Designing an antibody against a glutathione S-transferase C-terminal domain-containing protein

A leucine on one helix of this target sits among phenylalanines from both chains of the starting antibody, with an isoleucine one turn along. The target is a glutathione S-transferase C-terminal domain-containing protein from Gammaproteobacteria, and the binder is an antibody Fv. All structures here are predictions, and every effect on binding is computed from them rather than measured.

Target sequence: MAFSQTDPNNYLHSQSANALPEMLAMITQFDTEFKGLLERYRCAKRYHEPTLTTDRQACEQYISKLELRLIQHQYLISNHPSLADLALMPFIRQFARVERQWYLQAPYPKLRQWLNHYLQSKMFTKVMAQYPLWLETKQDYIFGHGQ

Starting design: VH: QVQLPESGPRLVKPSETLSLTCSVSGESISGSDYFWTWIRQHPGKGLEWIGNIYSKGRTIYSPSLKTRLTISIDTSKNQFYLRLNSATAADTAVYYCARLVFDDGSDFVIFLGMDVWGQGTTVTVSS VL: DIVMTQSPLSLPVTPGEPASISCRSSQSLLLLNGSSQLDWYLQKPGQSPQLLIYLASNRASGVPDRFSGSGSGTYFTLKISRVEAEDVGVYYCMQQFGFIATFGQGTKVEIK

The two are predicted to dock like this:
Amino acid sequence: MAFSQTDPNNYLHSQSANALPEMLAMITQFDTEFKGLLERYRCAKRYHEPTLTTDRQACEQYISKLELRLIQHQYLISNHPSLADLALMPFIRQFARVERQWYLQAPYPKLRQWLNHYLQSKMFTKVMAQYPLWLETKQDYIFGHGQ
Amino acid sequence: QVQLPESGPRLVKPSETLSLTCSVSGESISGSDYFWTWIRQHPGKGLEWIGNIYSKGRTIYSPSLKTRLTISIDTSKNQFYLRLNSATAADTAVYYCARLVFDDGSDFVIFLGMDVWGQGTTVTVSS
Amino acid sequence: DIVMTQSPLSLPVTPGEPASISCRSSQSLLLLNGSSQLDWYLQKPGQSPQLLIYLASNRASGVPDRFSGSGSGTYFTLKISRVEAEDVGVYYCMQQFGFIATFGQGTKVEIK
Repeated sequence: MAFSQTDPNNYLHSQSANALPEMLAMITQFDTEFKGLLERYRCAKRYHEPTLTTDRQACEQYISKLELRLIQHQYLISNHPSLADLALMPFIRQFARVERQWYLQAPYPKLRQWLNHYLQSKMFTKVMAQYPLWLETKQDYIFGHGQ
Repeated sequence: QVQLPESGPRLVKPSETLSLTCSVSGESISGSDYFWTWIRQHPGKGLEWIGNIYSKGRTIYSPSLKTRLTISIDTSKNQFYLRLNSATAADTAVYYCARLVFDDGSDFVIFLGMDVWGQGTTVTVSS
Repeated sequence: DIVMTQSPLSLPVTPGEPASISCRSSQSLLLLNGSSQLDWYLQKPGQSPQLLIYLASNRASGVPDRFSGSGSGTYFTLKISRVEAEDVGVYYCMQQFGFIATFGQGTKVEIK
């Protein structure tokens, strides 16, 4: 309600009746379902569980839909940034870090471009400036460039 | 009534580029529910998927061919194209184009199959 | 890559008898909605392939009801309840989990 009256960048896409319900449904799905799948995937990697590939595949079903949306438009909902882009970026950042080498070769090139755009933004630069021991995060900084 | 005739040179010399055209008739190539697909079949062998393209020009390629492969689309001509660089005798095959249907309304990426195929065109790579 | 393995590779049949072809994937094809991303295609002699079954069990438009698909996850079966002479050809399973597709080797069905 308040967002529609004070949304100067049109992150809510108030001119499309279906856009906000779609954004909220997607955000809710990630916050409730994907979050749990991602935690299982992260735990499987950390503890070397034999379910690693299956746990990743469960995450990939959500990842694949985001890739499809980015095949269809420049951003997740349309050709303009929306609340969905802002809300989902943290989930994708975490996913991309679980199996870094696999992620760089995975069939999600639009998702990689999309994530790199936000990680190279002012927000990511500010976060990196808060790590005086940059060496601990060096590998996160160079993803998307390859080795 | 949708048809997908393939066309292009039937003989390609080694090291040259294999180039094919798929002409879509009976519908617009710009449909939002479709990917456009290339498949090949080596003599006496099975089917091999090459890659897909969406009408806005975005592509997915087979990992084995990715470094030599370009798929492109021209919506004004209702056509999509295959280019395979540095051809060898191993690229001799029948090449098919196909329409791949997907469910755009689902929460997941769901493909409903390649429901329309071209008649196939034989390309031979030899001196 | 997800490897698709068909069995048998050659299947001689007698008209009127049932036939069965299996397909196994190296990784699960199961979607979170319960469907499996597995297609079956038939290539009759001298023809282009045609879609028979999508999502493991759904017959494509115009496909006779003697064809049925079953299975989930990593193991799938195509059955022909009563083989007809027009059913000869090479049958392929294909996975498309995510964006990368792979075919099985093919099963040649022919009248003995």

Heavy and light chain residues carry the prefixes H: and L:, and target residues carry none. Numbering runs sequentially along each chain, without a standard antibody scheme. The leucine is Leu68 and its neighbor is Ile71, while Gln57, Gln61 and Lys65 offer polar side chains earlier in the same helical stretch. Each mutant is made from, and compared with, the working design, which is the best so far.

(1) Changing H:Phe108 to Gln in CDR-H3 and L:Gln27 to Asn in CDR-L1 is strongly disfavored by the calculation. The phenylalanine lies against Gln61 and Tyr62, and the glutamine hydrogen-bonds to Gln57. The mutant yields no reliable complex. Losing an aromatic face or shortening a polar side chain could each be responsible, and the starting design stays.

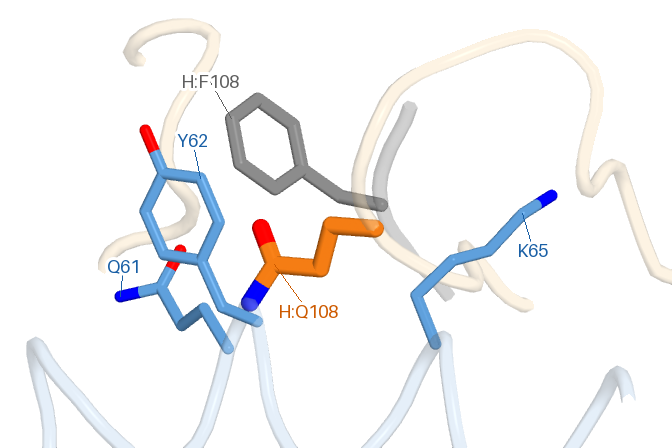
H:Phe108 to Gln, overlaid on the earlier pose beside Gln61, Tyr62 and Lys65, with the old side chain gray, the new one orange and target residues blue. Each close-up shows one of several predicted models, with close polar atoms joined by dashes; the description keeps to bonds found in a majority of the models.

(2) L:Ser28 to Asn, in CDR-L1, is disfavored. The serine hydrogen-bonds to Gln57 through its backbone, which asparagine could also do, yet the mutant cannot be placed with confidence. The contacts do not explain this, though the larger side chain may alter the loop's shape. Serine is kept.

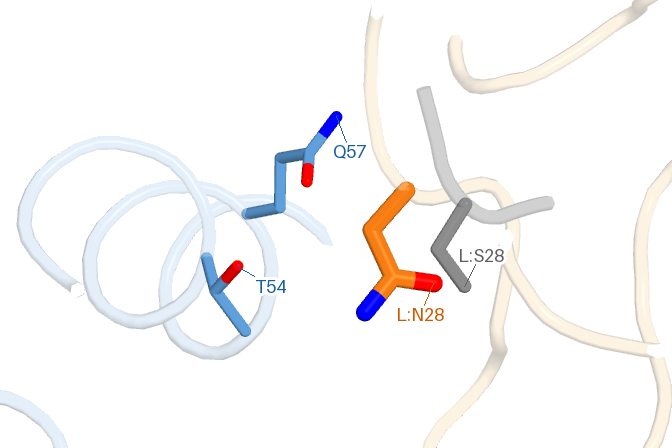
L:Ser28 to Asn, shown with Thr54 and Gln57.

(3) This mutant combines H:Lys56 to Ser in CDR-H2, H:Ser106 to Pro in CDR-H3 and L:Ile100 to Arg in CDR-L3, and the calculation strongly favors it. H:Ser56 bonds to the backbone of Ile71, where the lysine reached that of Gln72. H:Pro106 only grazes the target, and the backbone hydrogen bond to Lys65 passes from position 106 to H:Gly105. L:Arg100 keeps the isoleucine's packing on Pro107 and adds a hydrogen bond to the backbone of Gln105.

Arginine suits such a spot, having a hydrocarbon stem for packing and a tip that donates hydrogen bonds, while proline may stiffen CDR-H3. Some hydrogen bonds are lost, including H:Asp104 to Gln72, and no single change can be credited. All three enter the working design.

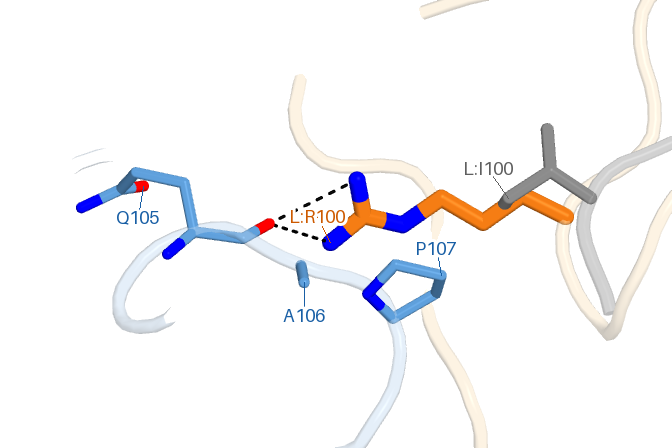
L:Ile100 to Arg, shown with Gln105, Ala106 and Pro107.

(4) H:Phe108 to Tyr, together with L:Leu30 to Asn and L:Leu32 to Tyr in CDR-L1, is heavily disfavored. H:Tyr108 loses the phenylalanine's packing on Gln61 and Tyr62, while L:Asn30 is as marginal a contact as the leucine it replaces. L:Tyr32 lies on Gln57, Ala58 and Gln61, but lacks the leucine's contact with Tyr62 and its backbone bond to Gln61. Both chains thus let go of Tyr62, which suggests that the larger side chains fit poorly here. None is retained.

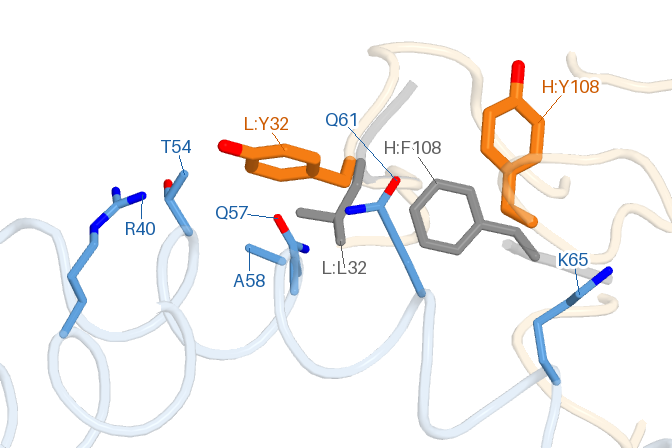
L:Leu32 to Tyr and H:Phe108 to Tyr near Gln57, Ala58, Gln61 and Lys65, with the old binder overlaid on the new pose.

(5) With L:Leu32 to Asn and, in CDR-L3, L:Phe99 to Met, the mutant is strongly disfavored. The leucine covers Ala58, Gln61 and Tyr62, and the phenylalanine spans Ser64, Glu67, Leu68, Ile71 and Tyr108. No dependable pose emerges. A polar amide and a flexible chain are probably poor substitutes on these packing surfaces, though their effects cannot be separated. The working design stands.

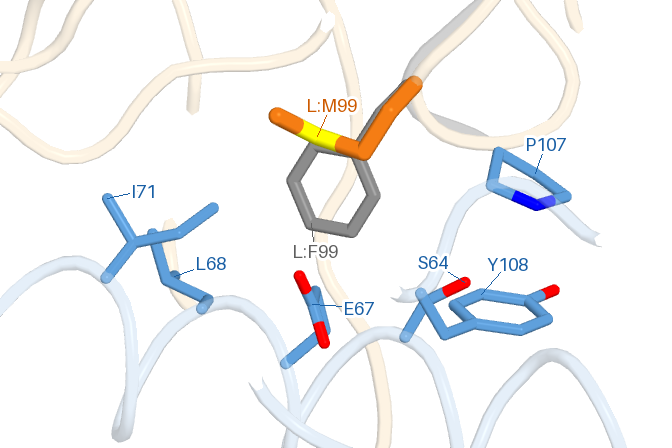
L:Phe99 to Met, overlaid on the earlier pose among Ser64, Glu67, Leu68, Ile71 and Tyr108.

(6) H:Phe35 to Leu in CDR-H1 comes with H:Asp104 to Glu and H:Asp107 to Thr in CDR-H3, and the set is sharply disfavored. In the working design, H:Phe35 rests on Leu68 and Ile71, H:Asp104 forms a salt bridge with Lys65, and H:Asp107 hydrogen-bonds to Gln29. The mutant's position on the target is uncertain. Glutamate preserves charge but alters reach, leucine offers less surface, and threonine lacks the carboxylate, so any of them might contribute. All are dropped.

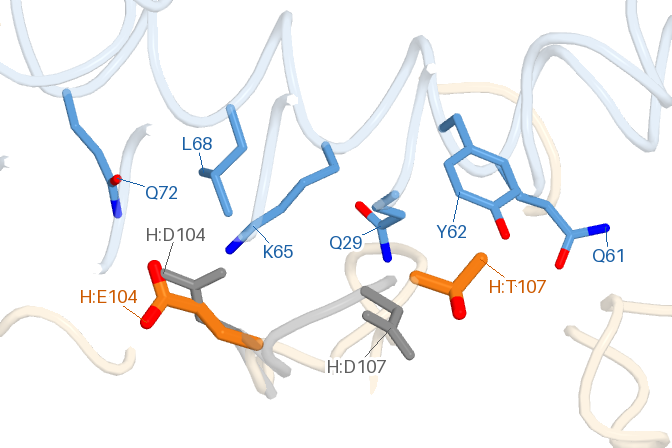
H:Asp107 to Thr and H:Asp104 to Glu, overlaid on the earlier pose near Gln29, Lys65, Leu68 and Gln72.

(7) L:Gly98 to Asn, in CDR-L3, is favored by the calculation. Glycine only brushes Ser64, whereas asparagine packs on Pro107, apparently filling spare room beside that target loop. Elsewhere, H:Thr59 gains a backbone hydrogen bond to Lys110, H:Asp104 regains its bond to Gln72, and H:Arg58 no longer holds its positive charge near Lys110. L:Phe97 loses contact with Gln61. The gain belongs to this one change, though it may act partly through those distant adjustments, and the mutant becomes the working design.

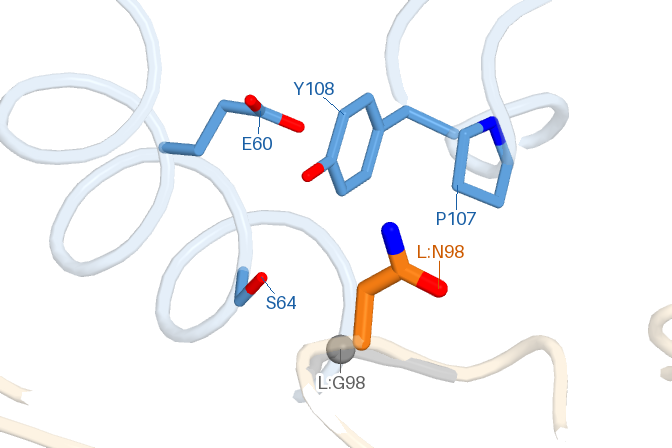
L:Gly98 to Asn, shown with Glu60, Ser64, Pro107 and Tyr108.

(8) Taking H:Ser56 to Val, H:Asp104 to Glu and H:Pro106 to Leu together is strongly disfavored. No trustworthy complex is predicted. Valine has no hydroxyl for the bond to the Ile71 backbone, and glutamate lengthens a side chain already engaging Lys65, Leu68 and Gln72. The proline hardly meets the target, so its removal would more likely matter through loop shape. Nothing carries forward.

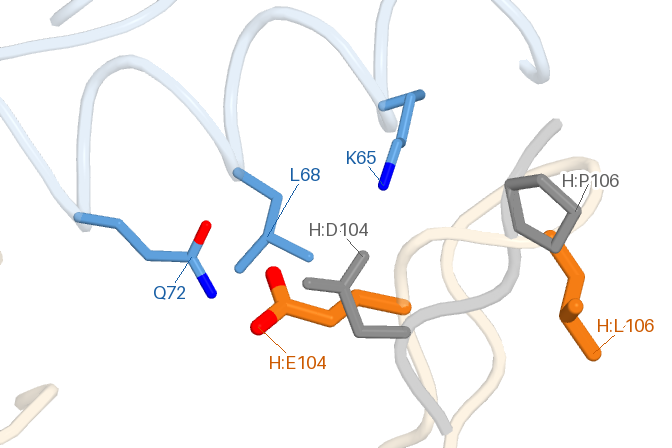
H:Asp104 to Glu and H:Pro106 to Leu, overlaid on the earlier pose near Lys65, Leu68 and Gln72.

(9) For H:Gly105 to Ala with H:Phe108 to His, both in CDR-H3, the result is again strongly disfavored. The glycine's backbone bonds to Lys65, perhaps in a conformation that a methyl group hinders. Histidine offers Gln61 and Tyr62 a smaller, more polar ring. With no reliable pose these remain inferences, and both original residues stay.

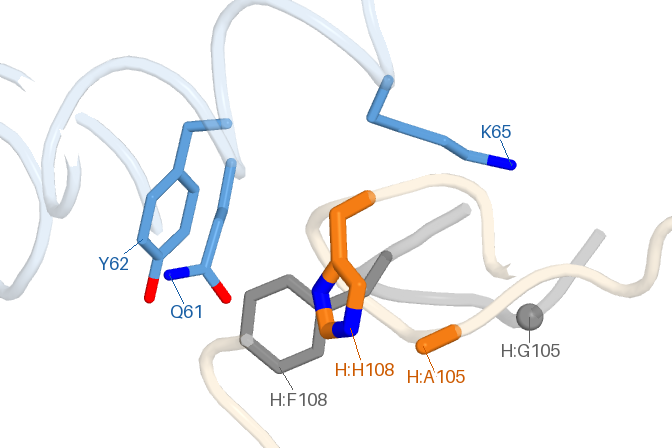
H:Phe108 to His and H:Gly105 to Ala, overlaid on the earlier pose beside Gln61, Tyr62 and Lys65.

(10) Three CDR-H3 changes, H:Phe102 to Tyr, H:Gly105 to Pro and H:Phe108 to Asp, are heavily disfavored as a group. The prediction cannot settle on a placement. Tyrosine adds a hydroxyl to a ring that packs on Leu68, proline constrains the backbone that meets Lys65, and aspartate puts charge where a ring covered Gln61 and Tyr62. Each is a plausible liability, and the mutant is set aside.

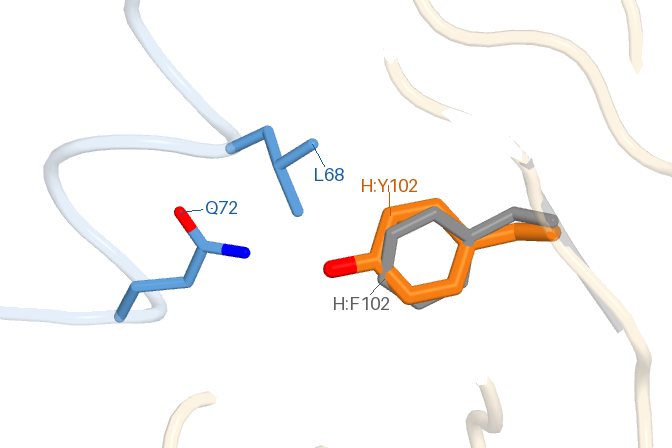
H:Phe102 to Tyr, overlaid on the earlier pose beside Leu68 and Gln72.

(11) H:Arg58 to Lys and H:Ile60 to Thr in CDR-H2, joined by H:Asp104 to Gly, are strongly disfavored. The arginine bonds to the Leu70 backbone and lies along Ile71, His73 and Lys110, while the isoleucine packs on Ile71 and Pro109. The mutant has no convincing pose. Glycine cannot make the salt bridge to Lys65, and the other changes probably thin the cover over Ile71. The working design is unchanged.

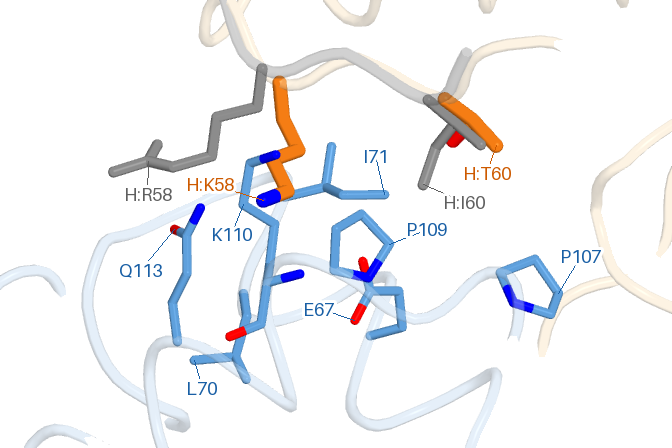
H:Arg58 to Lys and H:Ile60 to Thr, overlaid on the earlier pose near Leu70, Ile71, Pro109 and Lys110.

(12) On its own, H:Phe102 to Ala is strongly disfavored by the calculation. The ring packs on Leu68, and cutting it back to a methyl group leaves no confidently predicted complex. This isolates the phenylalanine as important, probably for covering Leu68 and perhaps also for bracing CDR-H3. It stays.

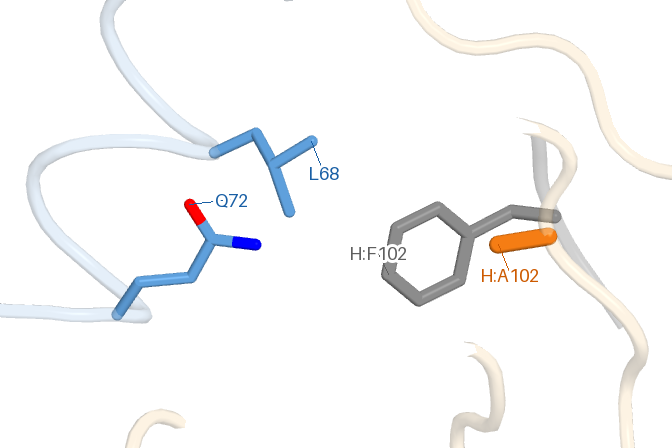
H:Phe102 to Ala, overlaid on the earlier pose beside Leu68 and Gln72.

(13) H:Arg58 to Tyr is neither favored nor disfavored. Tyrosine trades the bond to the Leu70 backbone for one to Glu67, keeps packing on Ile71 and Lys110, and touches Pro109 in place of His73. Neighboring contacts shift, with H:Ile60 leaving Ile71 and meeting Pro107. Gains and losses appear to cancel, so positive charge seems unnecessary here. Arginine remains in the working design.

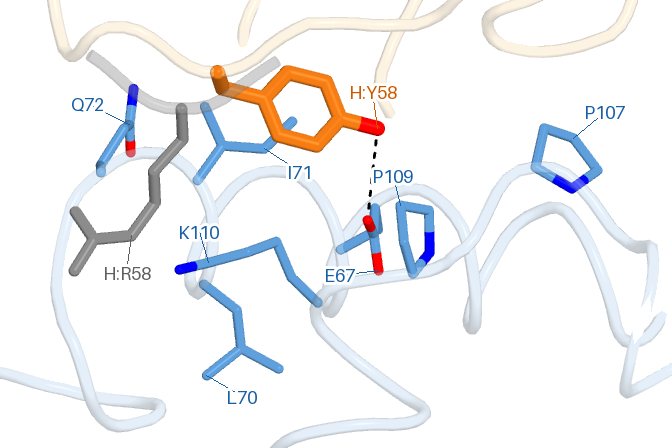
H:Arg58 to Tyr, shown with Glu67, Leu70, Ile71, Pro109 and Lys110.

(14) Pairing H:Tyr34 to Lys in CDR-H1 with H:Thr59 to Ala in CDR-H2 gives a mutant that the calculation favors. Position 34 has no persistent target contact either way, and alanine keeps the threonine's backbone bond to Lys110. Meanwhile H:Arg58 loses its bond to Leu70, H:Asp104 loses its bond to Gln72, and L:Arg100 nears the like-charged Arg112. These contacts do not account for the improvement. Both changes are carried forward.

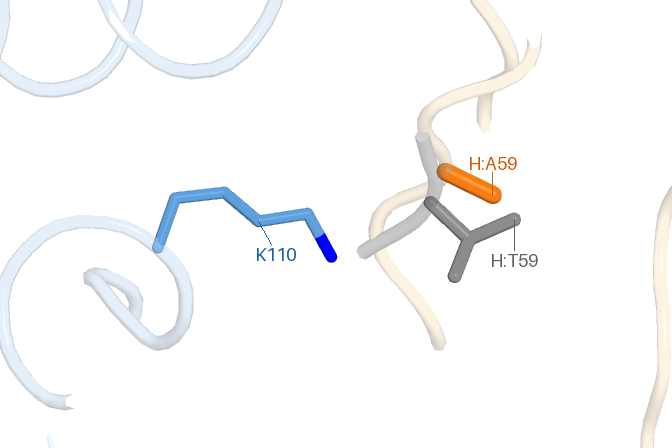
H:Thr59 to Ala, shown with Lys110.

Mutant 14 is the best design overall, strongly favored over the start and with a confidently predicted interface. It carries H:Tyr34 to Lys, H:Lys56 to Ser, H:Thr59 to Ala, H:Ser106 to Pro, L:Gly98 to Asn and L:Ile100 to Arg.

Final design: VH: QVQLPESGPRLVKPSETLSLTCSVSGESISGSDKFWTWIRQHPGKGLEWIGNIYSSGRAIYSPSLKTRLTISIDTSKNQFYLRLNSATAADTAVYYCARLVFDDGPDFVIFLGMDVWGQGTTVTVSS VL: DIVMTQSPLSLPVTPGEPASISCRSSQSLLLLNGSSQLDWYLQKPGQSPQLLIYLASNRASGVPDRFSGSGSGTYFTLKISRVEAEDVGVYYCMQQFNFRATFGQGTKVEIK

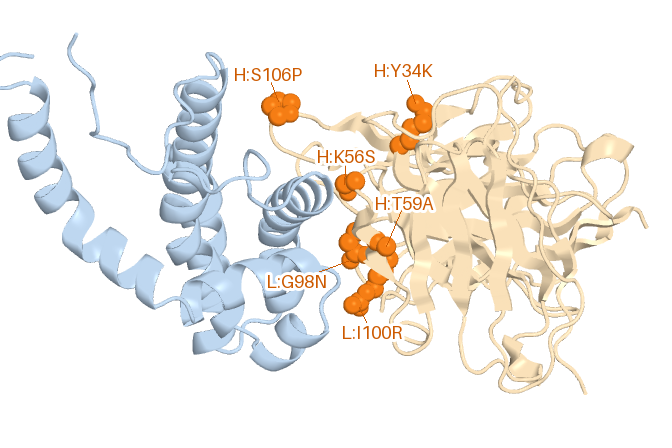
The whole final complex, with the target pale blue, the binder pale orange and side chains that differ from the start as orange spheres.

The predictions favor a hydrophobic cover over Leu68 and Ile71, supplied by H:Phe35, H:Phe102 and L:Phe99 with help from H:Tyr54, H:Ile60 and H:Val109. The evidence is clearest for H:Phe102. A second patch, at Gln61 and Tyr62, appears to prefer H:Phe108 and L:Leu32, although their replacements all come alongside other changes.

Around these patches, the favored designs meet Lys65 with H:Asp104 and the backbone of H:Gly105, Gln57 with L:Gln27 and L:Ser28, and Gln29 with H:Asp107. They place a small hydrogen-bond donor, H:Ser56, by the Ile71 backbone, and set L:Asn98 and L:Arg100 against Pro107 and the nearby backbone. Heavy position 58 accepts arginine or tyrosine, both large and able to hydrogen-bond. The calculation argues against shrinking H:Phe102 or swapping L:Ser28 for asparagine and, less directly, against making the packing residues more polar, altering the length of H:Asp104 or adding a side chain at H:Gly105.